# A minibinder along the strands of a Vibrio Dabb family protein

A phenylalanine on the binder reaches into a cluster of mostly hydrophobic side chains on its target, a Dabb family protein from Vibrio. The binder is a 94-residue minibinder, and each trial mutates the best design so far, called the incumbent. However reasonable they look, all structures and binding effects here are computed, not measured.

Target sequence: MKFKASAEPSEIEKLKGLFASMPDKVDGVLSVEWGENDSPEGKNQGYSHSVLMTFSDEKGRQNYLPHSEHEVLKKVFRPLLEDIVVFDYTI

Starting binder sequence: QPVEEVEAPNLAEGLRRAVQIAIAEARRRGVRRSTVRAQIVDPNTLRLQFDFDGRPRILRLVLFADAGLADRPVRVSARLRDDGTIEIPVRILN

In silico complex, binder last:
């Protein structure tokens, strides 16, 4: 399961807002795109939500990783999740 | 219309290939700046959206997902929309 059954919709919206705020709060974060699985049947595809972050360069990513705003973000989403998949790549 | 559809053994390789296909298509058509879009829209399709400005960038994908999703094979393609947006459907297989 992606978010725990106990996660409230308002907590998920708070998390979405926090992700969306990262470009304004952290130098080197260029954009954040929040994606939701909108299947009308509620079919489980192994994921329910996605976030795509874009960094200016490796320095931007290195600035984000230990940033206090990133720590705040993690404290918010960790209690809400069953599991999370994170990977990075250079374009 | 999709430019080319390819399969990859996992999500990270699929996304890398999809972005490369999209950028190559943009350059082939003479598009120097575009929004590249991929997003989750149905049970098996992940689409991502980011601004392409011709410079190297680092992308981080975070999925709130079942364990093992990142290791599943994928099928990817790219489409250039009339408005200049590049759309990248990434279909997670299985």
């Amino acid at each position: 399961m992606k978010f725990k059954a106990s996660a409230e919709p308002s907590e998920i919206e708070k998390l979405k807002g926090l992700f969306a705020s990262m470009p304004d709060k952290v130098d080197g974060v260029l954009s954040v795109e929040w994606g939701e699985n909108d299947s009308p049947e509620g079919k489980n595809q192994g994921y329910s939500h996605s976030v795509l972050m874009t960094f200016s360069d490796e320095k931007g990513r290195q600035n984000y990783l230990p940033h206090s705003e990133h720590e705040v973000l993690k404290k918010v989403f960790r209690p809400l999740l069953e599991d999370i998949v994170v990977f990075d790549y250079t374009i | 219309q999709p430019v080319e559809e390819v399969e990859a053994p996992n999500l990270a390789e699929g996304l890398r290939r999809a972005v490369q296909i999209a950028i190559a298509e943009a350059r082939r058509r003479g598009v120097r700046r575009s929004t590249v879009r991929a997003q989750i829209v149905d049970p098996n399709t992940l689409r991502l959206q980011f601004d392409f400005d011709g410079r190297p960038r680092i992308l981080r994908l975070v999925l709130f997902a079942d364990a093992g999703l990142a290791d599943r094979p994928v099928r990817v393609s790219a489409r250039l929309r009339d408005d200049g947006t590049i759309e990248i459907p990434v279909r997670i297989l299985n």

That phenylalanine, Phe64, lies on the binder's strand 4, which runs from Arg57 to Ala65 and forms backbone hydrogen bonds with target strands on both sides. The binder's helix 1 covers target Phe87, Tyr89 and Ile91, while its strand 2 and nearby loops meet the region around target Tyr47.

## Strands 4 and 2

Trial 1 makes Leu61→Val on strand 4, and the modelled interaction gets weaker. Leucine rests against target Leu52 and Phe87. Valine keeps both the packing and the backbone hydrogen bond with Phe87 but no longer touches Leu52, which suggests that it is too short to span the two target strands.

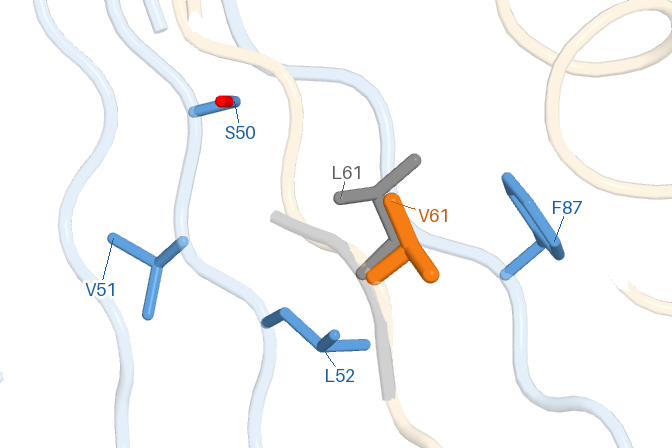
Leu61→Val is shown with the old side chain in gray, the new one in orange, and target Ser50, Val51, Leu52 and Phe87 in blue. Dashes in these pictures mark polar contacts in a single prediction; some don't hold up in repeat predictions, and the text doesn't count them.

Trial 2, Phe64→Arg, comes out far behind in the prediction. The phenylalanine sits among target Phe3, Phe19, His49, Val51, Phe77, Leu81 and Ile84. The arginine variant cannot be placed reliably, so its contacts are unknown, but burying a charge in such oily surroundings is probably costly.

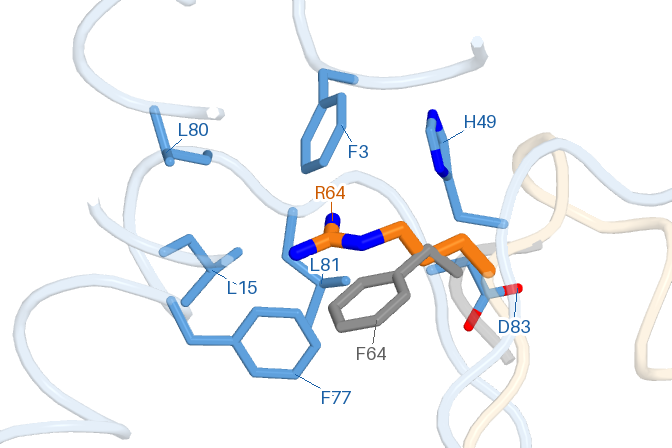
Phe64→Arg is shown with target residues including Phe3, His49, Phe77 and Leu81.

Trial 3 introduces Ile40→Asn on strand 2, with a negative predicted effect. Isoleucine touches target Glu36, Asn37, Tyr47 and His49. Asparagine stays against Glu36 and Asn37 and hydrogen-bonds to the Glu36 backbone, but it leaves Tyr47 and His49. The new bond apparently does not repay the lost packing against their rings.

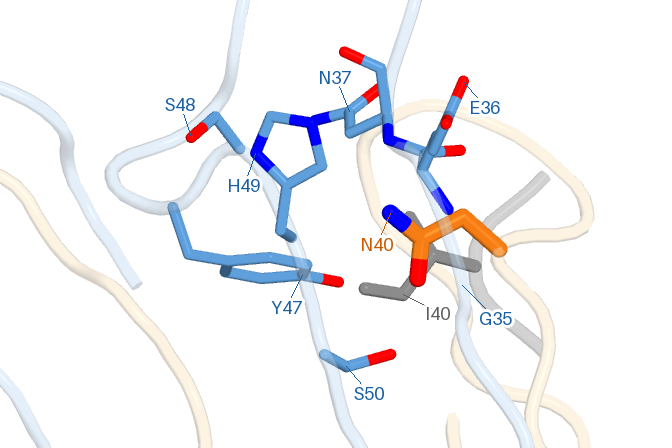
Ile40→Asn appears beside target Glu36, Asn37, Tyr47 and His49.

## The loops and their neighbouring strands

In trial 4, Ala70→Arg in the loop after strand 4 makes the modelled interaction stronger. Alanine only grazes target Val85, whereas arginine lies against target Asp83, forms a salt bridge with it and hydrogen-bonds to the backbone of target Ile84. A long, positive side chain seems to reach partners that a methyl group cannot. This design becomes the incumbent.

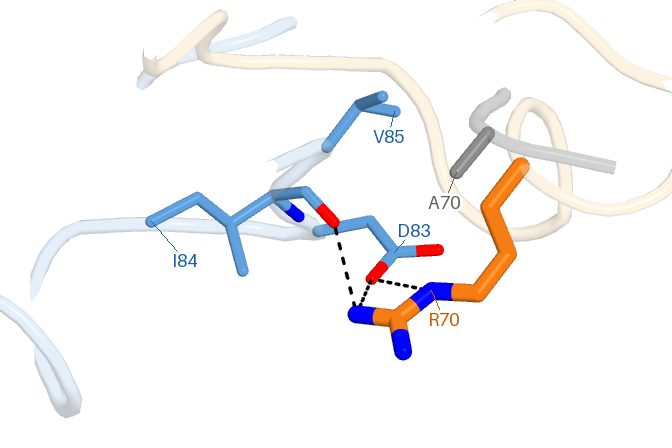
Ala70→Arg is shown with target Asp83, Ile84 and Val85, with the old binder laid onto the new pose.

Trial 5 tests the loop mutation Pro43→Gly, and the prediction is essentially unchanged. In the incumbent, proline merely brushes target Ser39, Lys43 and Asn44. The more flexible glycine makes backbone hydrogen bonds with target Asn37 and Gln45, but these bring no net gain, and Pro43 stays.

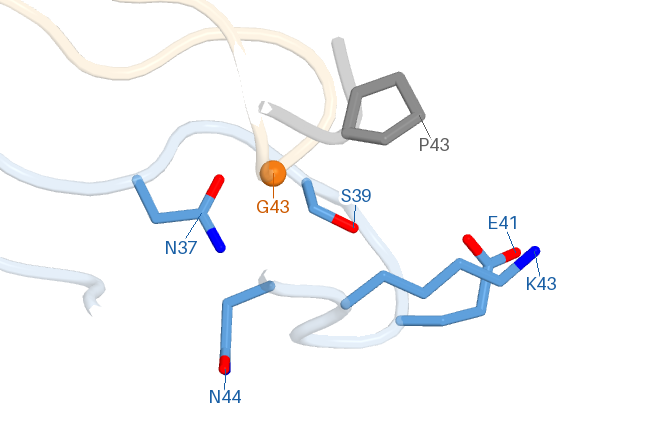
Pro43→Gly appears with target Asn37, Ser39, Lys43 and Asn44.

With Ile40→Arg in trial 6, the design is much less likely to bind, by the model. The incumbent's isoleucine pairs its backbone with target Asp38 and nestles against target Tyr47, Ser48 and His49. No dependable arrangement emerges for arginine. Together with the asparagine result, this suggests that the site prefers a compact hydrophobic group.

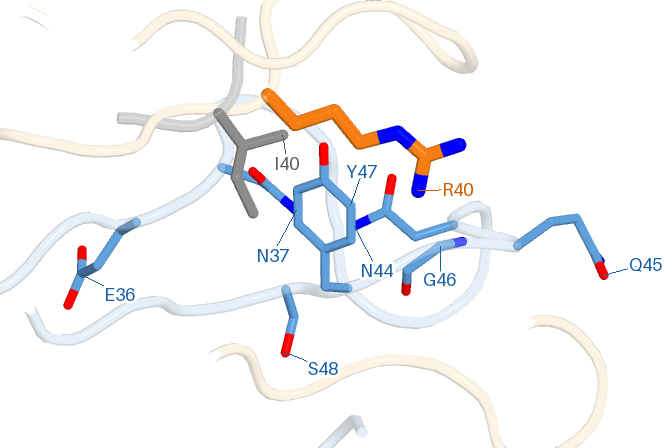
Ile40→Arg is drawn with target Glu36, Asn37, Tyr47 and Ser48.

Trial 7 combines Arg60→Lys + Leu63→Phe on strand 4, and the predicted effect is strongly negative. Binder Arg60 forms a salt bridge with target Asp88 and lies along target Met53, Phe55 and Val86, while binder Leu63 meets target Tyr47 and Ser50. The variant's placement is too uncertain to yield contacts. Lysine may reach Asp88 less well, or phenylalanine may crowd its site, but the two effects cannot be separated.

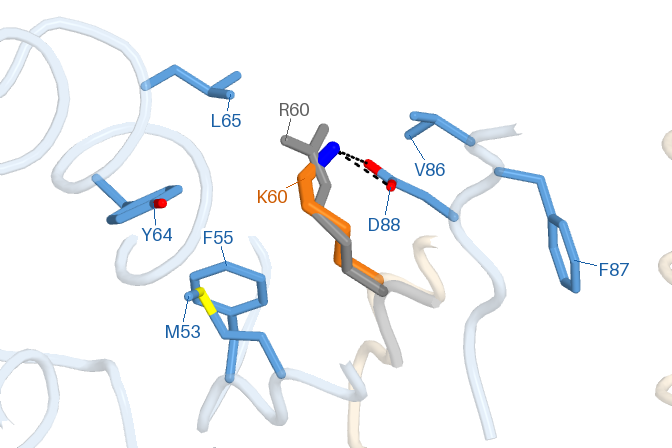
Arg60→Lys is shown among target Met53, Phe55, Val86 and Asp88.

Trial 8, Leu69→Lys, falls far behind the incumbent in the prediction. This loop leucine covers target Gly46 and Tyr47, and the model finds no trustworthy fit with lysine. Losing a small hydrophobic contact, or adding a positive charge beside binder Arg70, could contribute, though neither explanation is established.

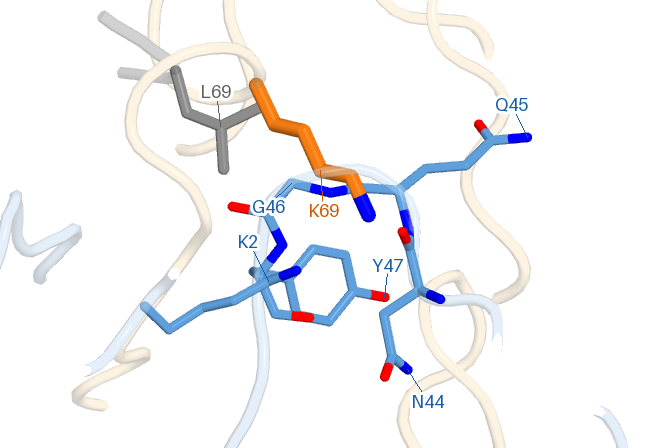
Leu69→Lys is shown near target Lys2, Gly46 and Tyr47, with the variant laid onto the earlier design's pose.

Trial 9 makes Arg70→Tyr, which weakens the modelled interaction. Tyrosine leans on target Val85 but gives up the salt bridge to target Asp83 and the hydrogen bond to target Ile84. Since both alanine and tyrosine trail arginine, these polar contacts appear to matter more than bulk. Arg70 is retained.

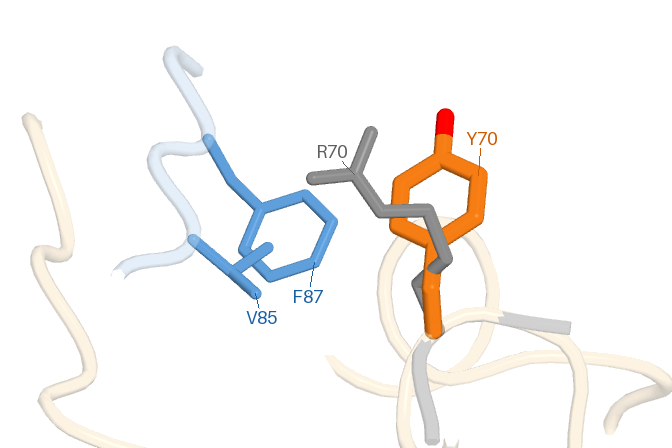
Arg70→Tyr appears with target Val85 and Phe87, with the old binder laid onto the new pose.

## Around the target's C-terminal strand

Trial 10 joins Pro43→Gly + Leu61→Gln and comes out far ahead in the prediction. Glutamine keeps leucine's contacts with target Leu52 and Phe87, adds packing against target Tyr89, and hydrogen-bonds to target Ser50 and Tyr89. Glycine replaces proline's glancing contacts with backbone hydrogen bonds to target Asn37 and Tyr47.

Because Pro43→Gly alone is neutral on the same incumbent, the gain probably comes from glutamine, either by itself or in concert with glycine. It has the reach that valine lacks, and its amide suits the hydroxyl groups bordering this hydrophobic patch. Both mutations join Arg70 in the new incumbent.

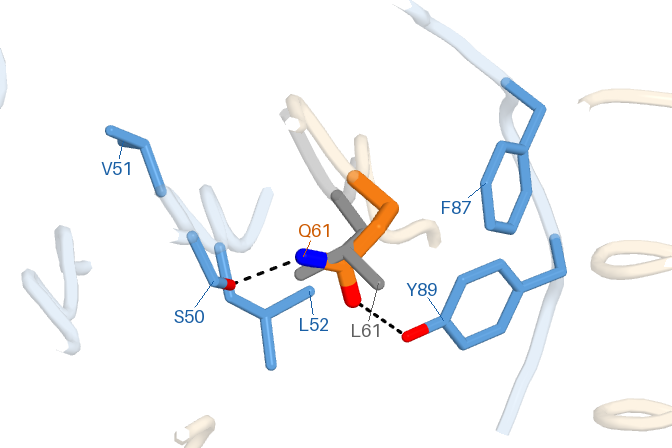
Leu61→Gln is drawn with target Ser50, Leu52, Phe87 and Tyr89.

In trial 11, Ile23→Phe + Pro56→Leu leaves the modelled interaction much weaker. On helix 1, isoleucine touches target Tyr89 and Ile91, but phenylalanine keeps only Ile91. In the loop before strand 4, leucine meets target Thr90, where proline had only skimmed target Ser56 and Ile91. Neighbouring binder Arg57 also loses contact with target Leu30 and Thr54. Either mutation could be unsettling this end of the interface.

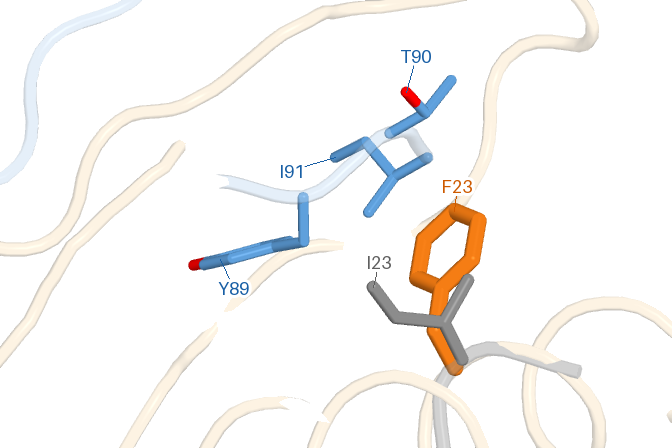
Ile23→Phe is shown beside target Tyr89, Thr90 and Ile91.

## Strand 4 and its surroundings

Trial 12 places Ala67→Val in the loop after strand 4, with a large negative predicted effect. The alanine backbone hydrogen-bonds to target Glu82, whereas valine simply rests against that residue. More distant hydrogen bonds also disappear, including that from binder Gln20 to target Thr90. A β-branched residue may alter the loop's shape, although the local contacts hardly explain so large a change.

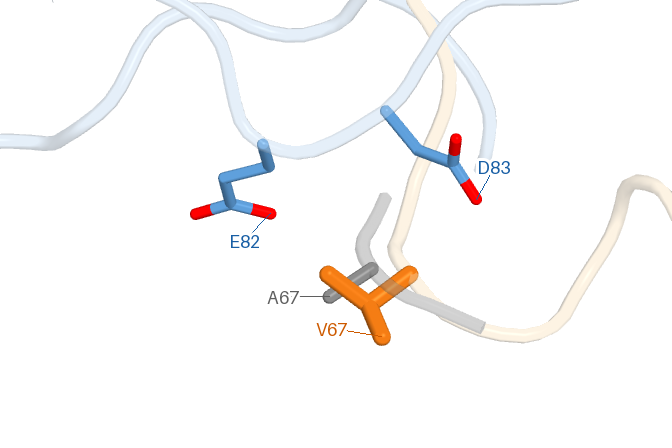
Ala67→Val appears next to target Glu82 and Asp83.

By the model, Leu63→Trp in trial 13 makes binding far less likely. The backbone hydrogen bond with target Val85 survives, but leucine's packing against target Tyr47 and Ser50 does not. On helix 1, binder Leu11 and Ala12 lose target Tyr47 and Phe87, respectively. The indole ring may fit poorly enough to disturb the helix as well.

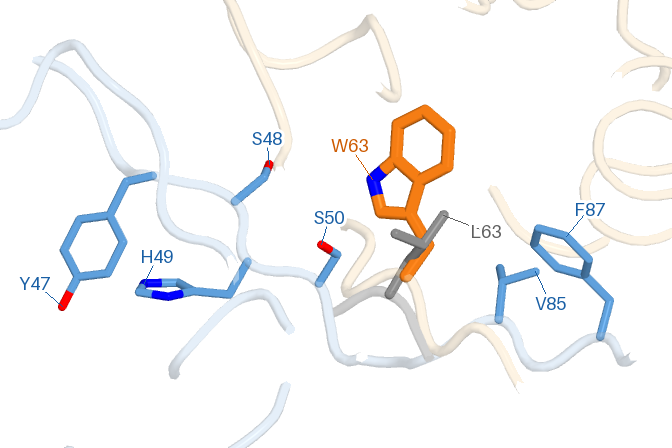
Leu63→Trp is drawn with target Tyr47, Ser50, Val85 and Phe87.

Trial 14, Leu59→Glu, comes out behind in the prediction. Leucine contacts target Leu52, Thr54, Tyr89 and Ile91. Glutamate keeps all but Thr54 and adds a hydrogen bond to Tyr89. Unlike the neutral glutamine at binder position 61, it brings a charge into this largely hydrophobic patch, and stripping water from that charge probably costs more than the bond returns.

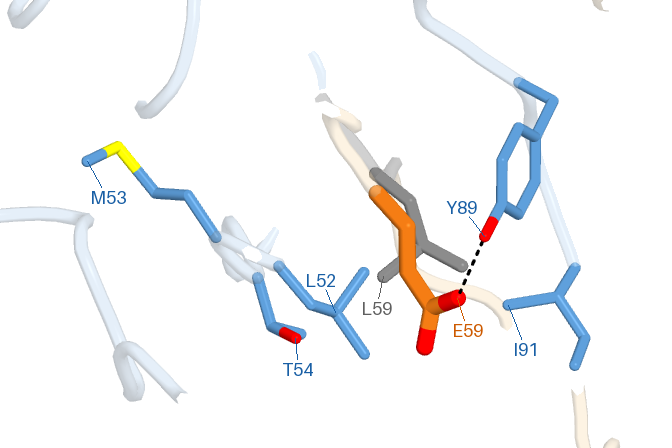
Leu59→Glu is shown among target Leu52, Thr54, Tyr89 and Ile91.

Trial 15 pairs Gln20→Glu + Phe64→Tyr, and the modelled interaction becomes much weaker. On helix 1, glutamine lies against target Tyr89 and hydrogen-bonds to the backbone of target Thr90. Glutamate, whose side chain lacks a hydrogen-bond donor, loses that bond and scarcely reaches Tyr89. Tyrosine keeps most of phenylalanine's pocket contacts but loses those with target Met1 and Lys2. Its hydroxyl may be unwelcome there, though neither mutation can be blamed alone.

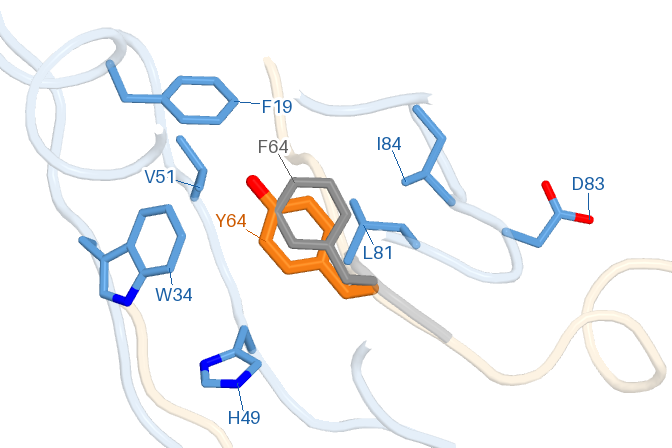
Phe64→Tyr appears among target Phe19, Trp34, His49, Val51, Leu81 and Ile84.

For Ile40→Asp + Leu63→Ile in trial 16, the predicted effect is strongly negative. Binder Ile40 pairs its backbone with target Glu36 and Asp38 and touches target Asn37 and Tyr47 through Ser50, whereas aspartate holds no lasting contact. Isoleucine at binder position 63 keeps the backbone bond to target Val85 but loses Tyr47 and Ser50. Repulsion from the target's nearby acidic residues and the altered branching are both plausible causes.

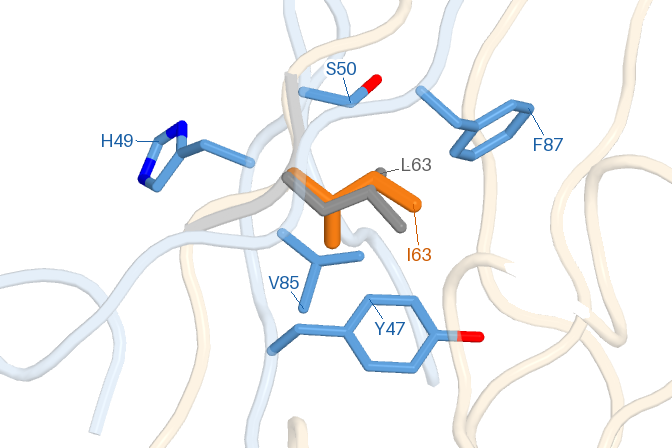
Leu63→Ile is shown with target Tyr47, His49, Ser50, Val85 and Phe87.

## The whole interface

The best design overall comes from trial 10 and carries Pro43→Gly + Leu61→Gln + Ala70→Arg. It comes out far ahead of the starting design in the prediction, and its interface is modelled with confidence.

Final binder sequence: QPVEEVEAPNLAEGLRRAVQIAIAEARRRGVRRSTVRAQIVDGNTLRLQFDFDGRPRILRQVLFADAGLRDRPVRVSARLRDDGTIEIPVRILN

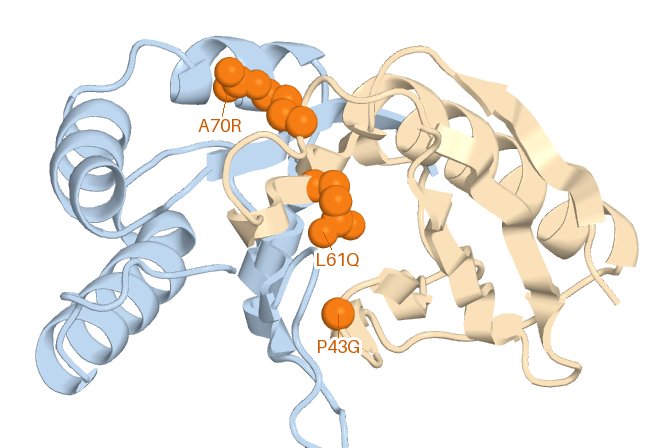
The final complex shows the target in pale blue and the binder in pale orange, with the side chains that differ from the start as orange spheres.

The predictions favor a binder whose strand 4 pairs with target strands on both sides and carries closely fitted side chains. These are phenylalanine at 64 for the hydrophobic pocket, leucines at 59 and 63, and glutamine at 61 to combine packing with hydrogen bonds to target Ser50 and Tyr89. On the flanks, they favor hydrophobic binder Ile40 and Leu69, a small Ala67, and Arg70 opposite target Asp83. Binder Gly43 is tolerated alone and accompanies Gln61 in the best design. Binder Gln20, Ile23 and Arg60, the last paired with target Asp88, look worth keeping, although none is tested alone.

The predictions disfavor charges at binder positions 40, 59, 64 and 69, valine at 61 or 67, and tryptophan at 63. On this target, a new polar contact is expected to help when it adds to the existing packing, as at positions 61 and 70, and to fall short when packing is given up for it.